Reading a minibinder interface on a MobA-like protein

An isoleucine at the end of a target helix sits in this site, with hydrophobic side chains of the binder gathered around it. The target is a MobA-like NTP transferase domain-containing protein from Shouchella, and the binder is a 92-residue helical minibinder. All structures and effects on binding described here come from a predictive model, not from experiments.

Target sequence: MNIAGLVLAGGKSSRYGSQKLFADYQGLPLVMRSFIALEQAGIDNVYAVTNSALAPAFTKIGVSVICDTTPYEGPLIALQHAIEKGSAIGHEWFQVLAGDLPYVHSAMIKQLVDEARSTPSVDIVLPISGTRAQPLHALYHRRCLHYFPKLGQEEKRMRALYQIATAKHVSFSADEPAFMNINFQSDWKE

Starting binder: MSKGEKERMEEIRKLFIKEVKELIEDDEKWAQARADLVEDGKGSGPSQEELEEDLESLHEDFVGFLKRMVELAEEHPELIMGVMRNFDKRRR

Each variant is made from the template, the best design so far, and compared with it. Mutations are always in the binder, and the starting binder is the first template.

What happens when A33→V in helix 2 is combined with F87→R in helix 4?

Result: Predicted binding is about the same, and neither mutation is kept. V33 reaches target P56, whereas the alanine has no steady partner. R87 preserves the phenylalanine's contact with target I61, touches target G62 and hydrogen-bonds to the backbone of target K60. Meanwhile, binder F62 and F65 lose target F58, which may offset these gains.

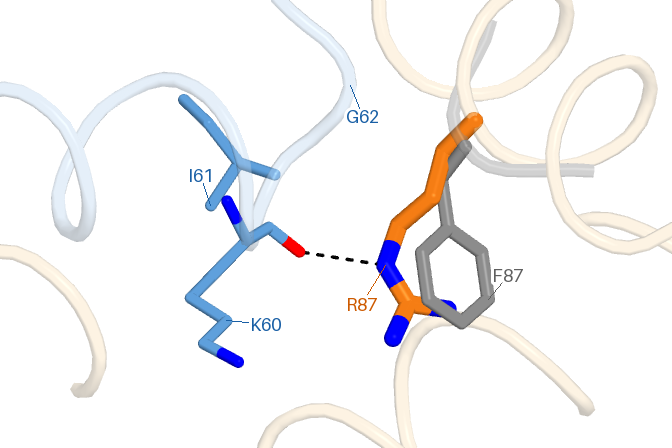
F87→R, with the old side chain in gray, the new one in orange and target K60, I61 and G62 in blue. The close-ups each come from a single predicted structure, whose polar contacts are dashed; the text counts only contacts that most of the models share.

How does I80→F in helix 4 fare?

Result: The variant is far less likely to bind, by the model, and is dropped. I80 only grazes target M32, and with phenylalanine the binder cannot be placed reliably. The ring may disrupt the binder's own packing, but there are no new contacts to check this against.

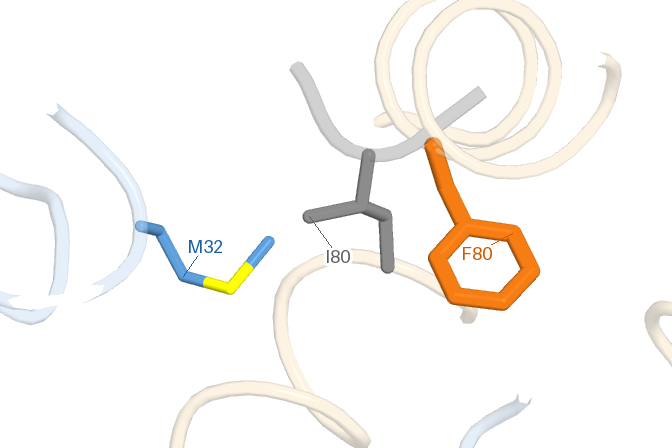
I80→F beside target M32.

What does a larger ring do in helix 3, with F65→W?

Result: Predicted affinity falls, so F65 stays. Both rings lie in the hydrophobic patch formed by target F22, P29, V31, M32, F58 and I61. Because the partners are the same, the contacts do not explain the loss, though tryptophan may fit the space less comfortably.

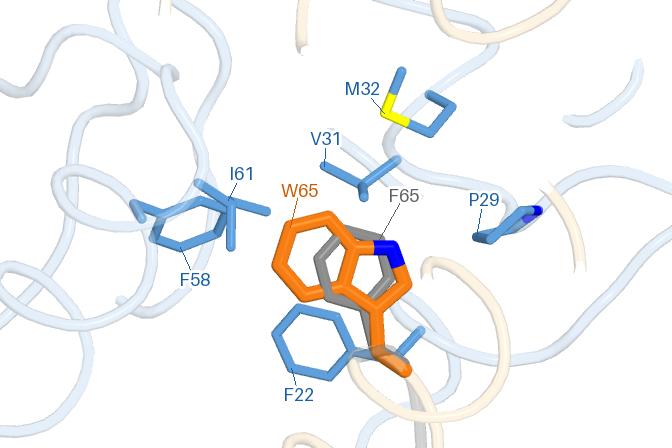
F65→W among target F22, P29, V31, M32, F58 and I61.

Does it matter which positive side chain helix 4 carries, as in R90→K?

Result: Predicted binding is improved, and this variant becomes the template. The arginine rests on target T59 and hydrogen-bonds to its backbone. The lysine lies against target G62 instead, while keeping the hydrogen bond to target S64. Elsewhere, binder V20, K29 and W30 gain target K60, P56 and A53, respectively, and binder F62 leaves target F22 and F58. The slimmer side chain may let the whole binder settle differently.

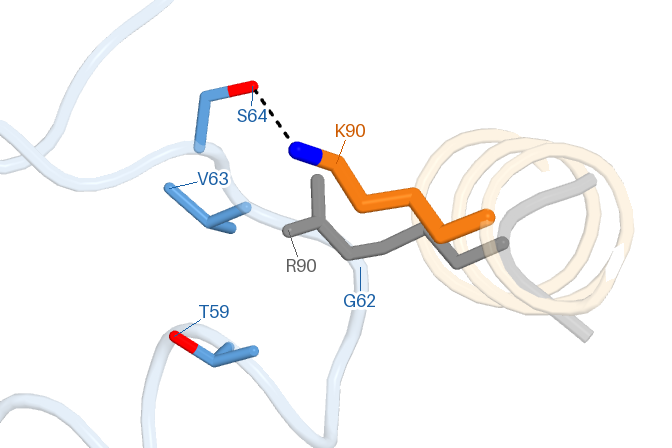
R90→K near target T59, G62, V63 and S64.

What follows from removing a ring with F65→A?

Result: Predicted affinity falls sharply, and the template keeps F65. The phenylalanine spans target F22, P29, V31, M32, A57, F58 and I61, and without it the model finds no dependable binding arrangement. A methyl group presumably leaves this hydrophobic patch unfilled. Together with the tryptophan variant, this suggests that the patch suits a side chain of about phenylalanine's size.

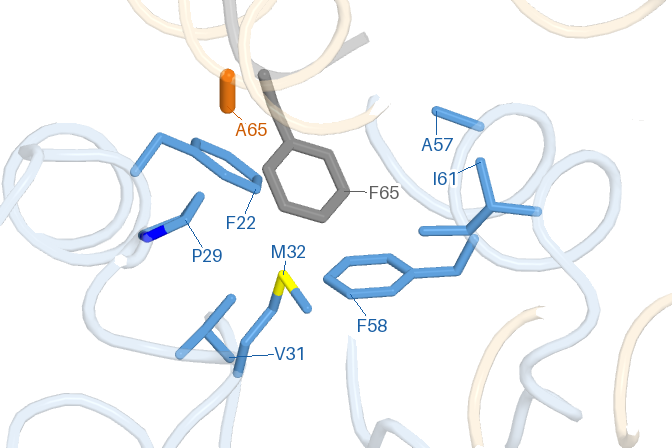
F65→A among target F22, P29, V31, M32, A57, F58 and I61.

What if an acid in helix 3 becomes an amide, through D61→N?

Result: The mutation is expected neither to help nor to hurt, so D61 remains. The aspartate hydrogen-bonds to target S18 and lies against target Q19 and F22, while the asparagine retains only F22. Neither the charge nor that hydrogen bond seems essential.

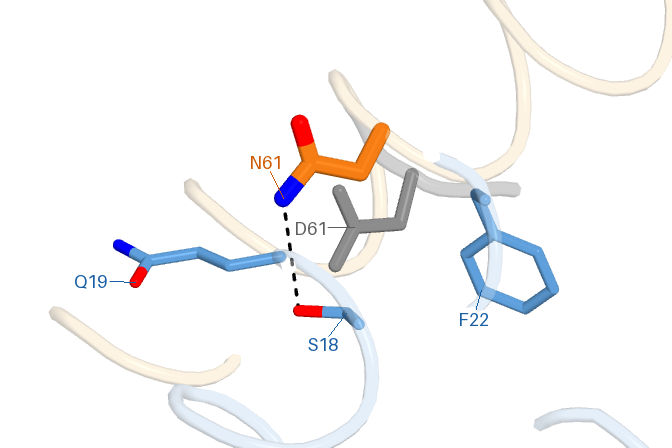
D61→N beside target S18, Q19 and F22.

And what does the same exchange do in helix 2, as D40→N?

Result: Predicted binding is reduced, and the variant is set aside. Both side chains hydrogen-bond to target S52, but the asparagine loses the loop residues T69 and P71 of the target. Binder V20, K29 and W30 also give up the contacts they gained with K90, so the cost may come from a wider shift in how the binder sits.

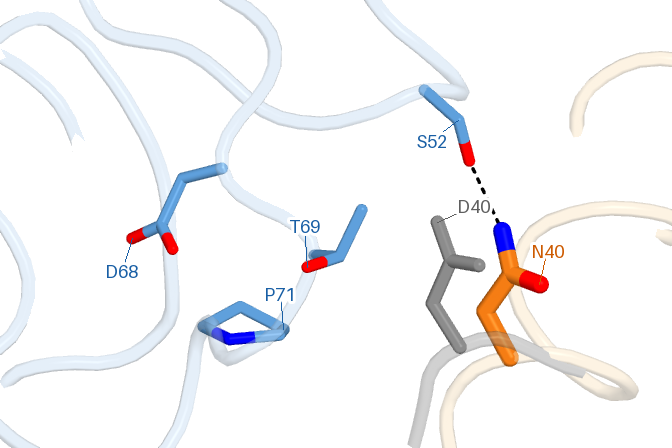
D40→N near target S52, D68, T69 and P71.

How does the binder respond to F62→A in helix 3?

Result: Predicted affinity rises sharply, and A62 joins K90 in the template. The phenylalanine presses on target P56 and A57, whereas the alanine only skims target F22, L54 and A57. Binder W30 moves from target A53 to P56. The contacts alone do not account for so large a gain, but the ring may have crowded the target helix and kept the surrounding side chains from seating well.

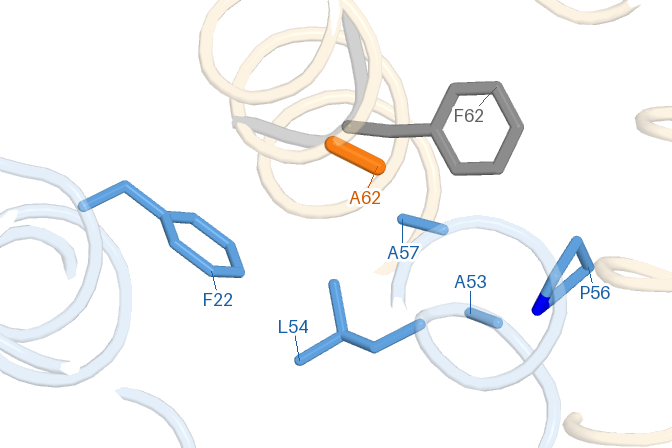
F62→A facing target F22, A53, L54, P56 and A57.

What comes of placing a charge in helix 1 with L23→R?

Result: By the model, the variant is about as likely to bind as the template, which stays. Like the leucine, the arginine lies against target P56 and K60, and it adds a hydrogen bond to the backbone of P56. It also brings a positive charge close to that of K60, which may cancel the benefit.

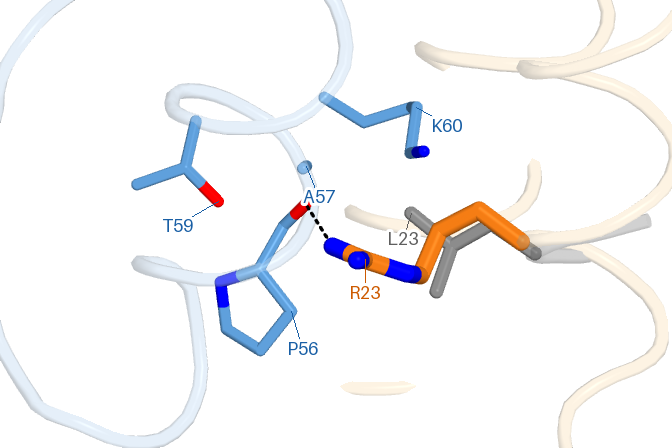
L23→R beside target P56, A57, T59 and K60.

What does a polar side chain change in helix 3, with L58→N?

Result: Predicted affinity holds steady, and L58 is retained. The asparagine keeps the leucine's contacts with target A53 and L54 and forms a hydrogen bond to target N51. That bond may only repay the cost of taking an amide out of water.

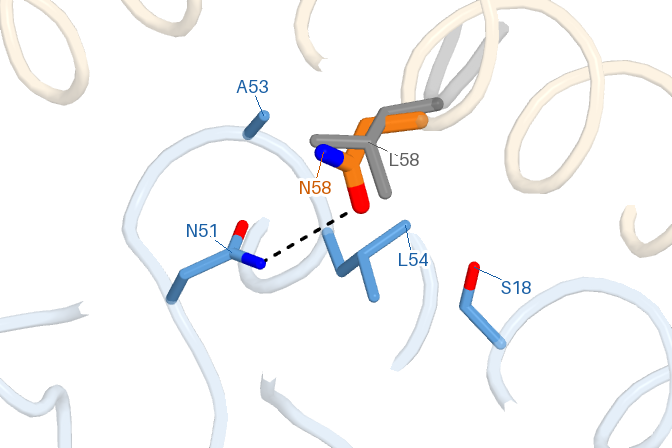
L58→N near target S18, N51, A53 and L54.

What is the effect of reversing a charge in helix 1 with E19→K?

Result: Predicted binding is essentially unchanged, so the template keeps E19. The glutamate forms a salt bridge with target K60, which the lysine hardly reaches. The bridge appears to contribute little, as is common for charged pairs exposed to water.

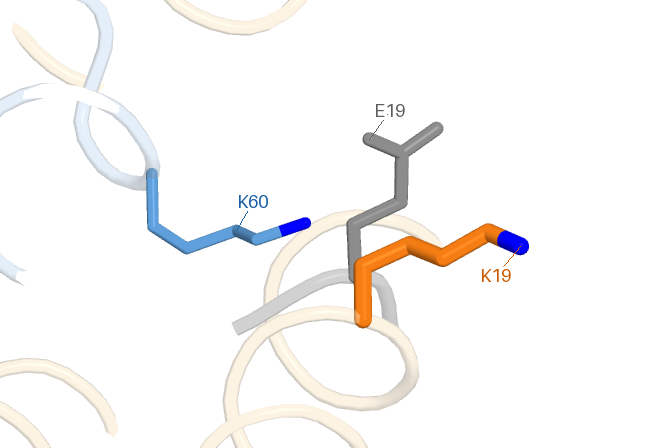
E19→K beside target K60.

How does D54→M in helix 3 compare?

Result: The model sees no real difference in binding, and D54 stays. The aspartate hydrogen-bonds to target S13 and Y72. The methionine simply leans on Y72, while binder L51 loses its contact with that ring. Hydrophobic contact may roughly substitute for the polar bonds here.

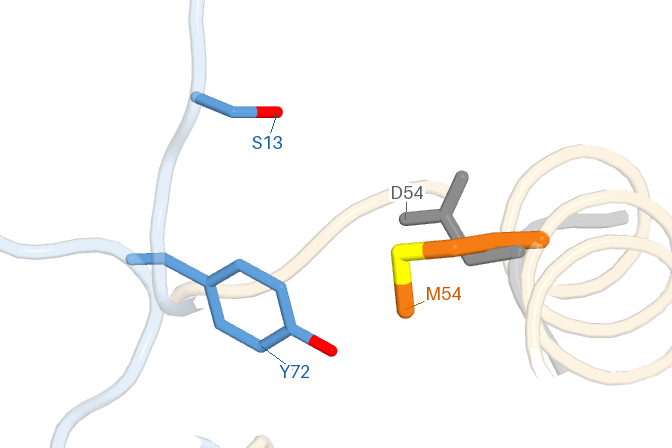
D54→M with target S13 and Y72.

What about a hydrophobic side chain in helix 2, through D36→L?

Result: Predicted affinity stays level, and the mutation is not carried forward. The leucine rests on target S52, which the aspartate only brushes. The backbones of binder A33 and L37 gain hydrogen bonds to that serine as binder D40 loses its own, so the serine seems merely to trade partners.

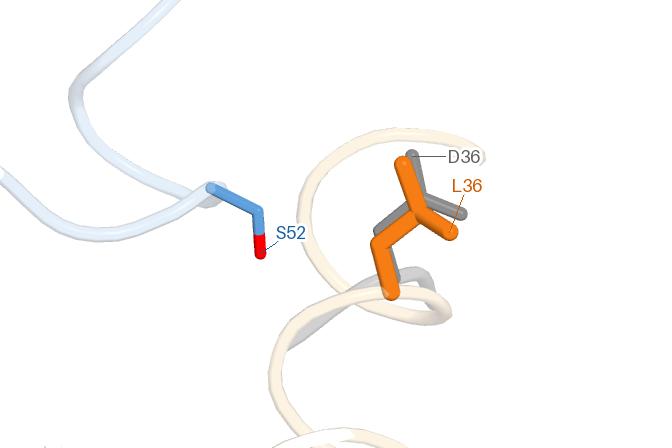
D36→L beside target S52.

What do E19→Q and D40→I do together?

Result: The pair is expected to make little difference, and the template stands. Q19 gives up the salt bridge to target K60. I40 loses the hydrogen bond to target S52, which again pairs with the binder's backbone, but stays against target T69 and P71. Since N40 loses those loop contacts and fares worse, they may matter more than the charge, although the second mutation and the changed template blur the comparison.

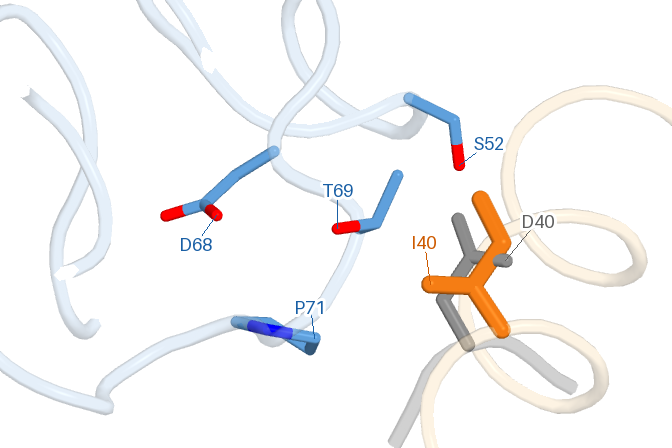
D40→I near target S52, D68, T69 and P71.

What happens with P46→A in a loop and V83→A in helix 4?

Result: This variant is more likely to bind, by the model, and both mutations enter the template. A46 touches target Y72 just as the proline does. V83 sits against target I61, while A83 has only a glancing contact with target M32 and I61. Binder M69 now reaches I61, and binder E50 forms a salt bridge with target K12. A more flexible loop or less bulk in helix 4 could be responsible, but neither mutation is tested alone.

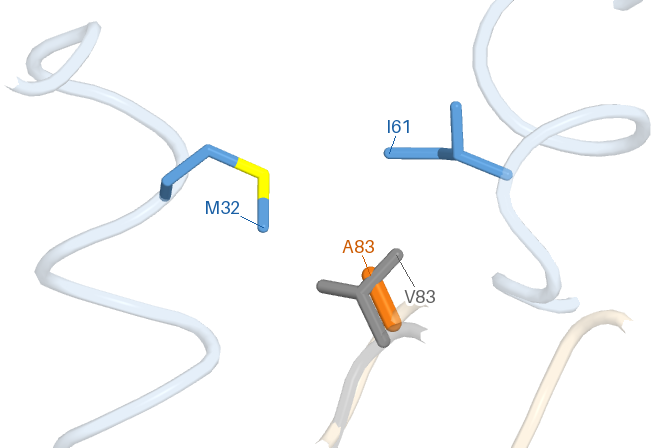
V83→A near target M32 and I61.

How does an amide fare in helix 2, with D36→N?

Result: Predicted binding is much the same, so D36 remains. Both side chains scarcely meet target S52, and binder D54 loses its contact with target K12. With leucine also neutral, position 36 looks like a tolerant spot on the rim of the interface.

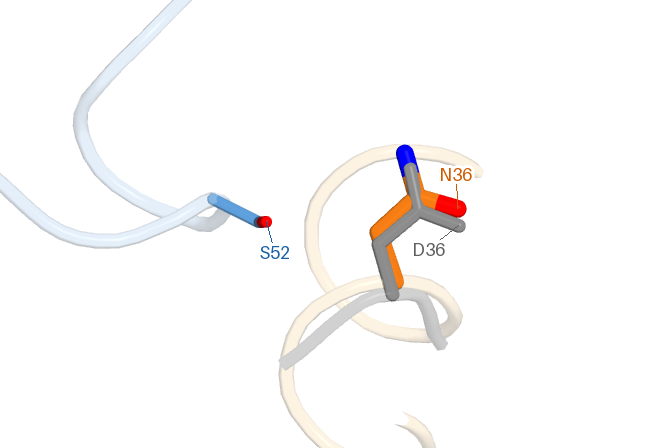
D36→N beside target S52.

What does adding a ring to helix 3 do, with M69→F?

Result: Predicted affinity neither rises nor falls appreciably, and M69 is kept. The phenylalanine retains the methionine's contacts with target M32 and I61 and adds target P29. Neighboring binder F65 gains target F58 but loses M32, so the two rings may simply divide the same surface differently.

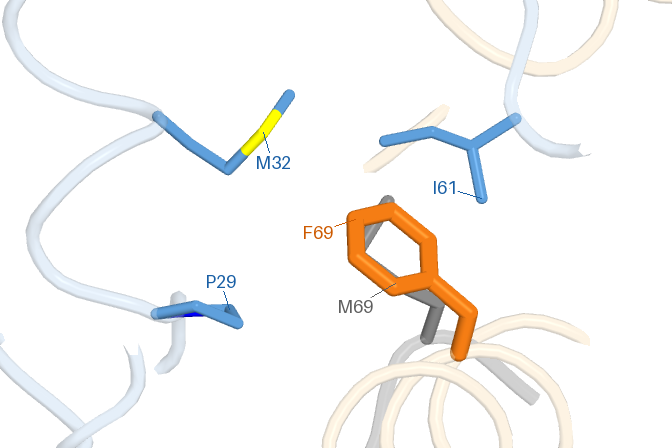
M69→F among target P29, M32 and I61.

The best design overall carries P46→A, F62→A, V83→A and R90→K, and by the model it is far more likely to bind than the starting binder.

Final binder: MSKGEKERMEEIRKLFIKEVKELIEDDEKWAQARADLVEDGKGSGASQEELEEDLESLHEDAVGFLKRMVELAEEHPELIMGAMRNFDKKRR

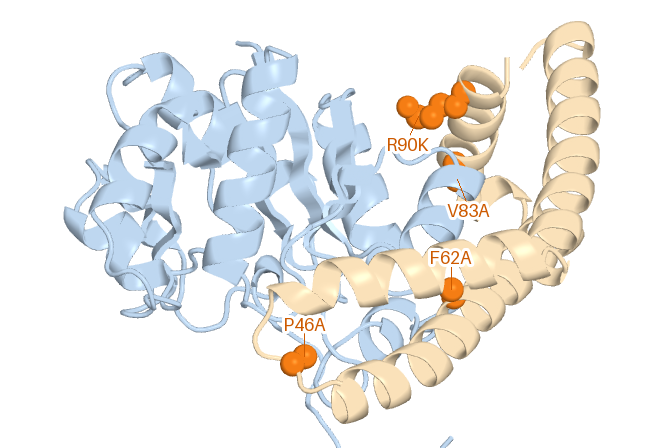
The final complex, with the target in pale blue, the binder in pale orange and the side chains that differ from the start as orange spheres.

For this target, the predictions favor a phenylalanine at binder position 65, set into the hydrophobic patch around target F22, P29, V31, M32 and I61. Binder F16 and M69 add hydrophobic cover over I61, and phenylalanine serves about equally at 69. Nearby, binder R68 forms a salt bridge with target D24, though no variant tests its worth.

Around that center, the predictions favor a small side chain at 62, facing the target helix that carries A57, and lysine over arginine at 90. Alanines at 46 and 83 are favored as a pair. Position 40 appears to need a side chain that stays against target T69 and P71, as aspartate does. Binder positions 19, 23, 36, 54, 58 and 61 accept the changes tried, and making or breaking a polar contact there has little effect on predicted binding. The choices to avoid, by the model, are alanine or tryptophan at 65, phenylalanine at 62 or 80, and asparagine at 40.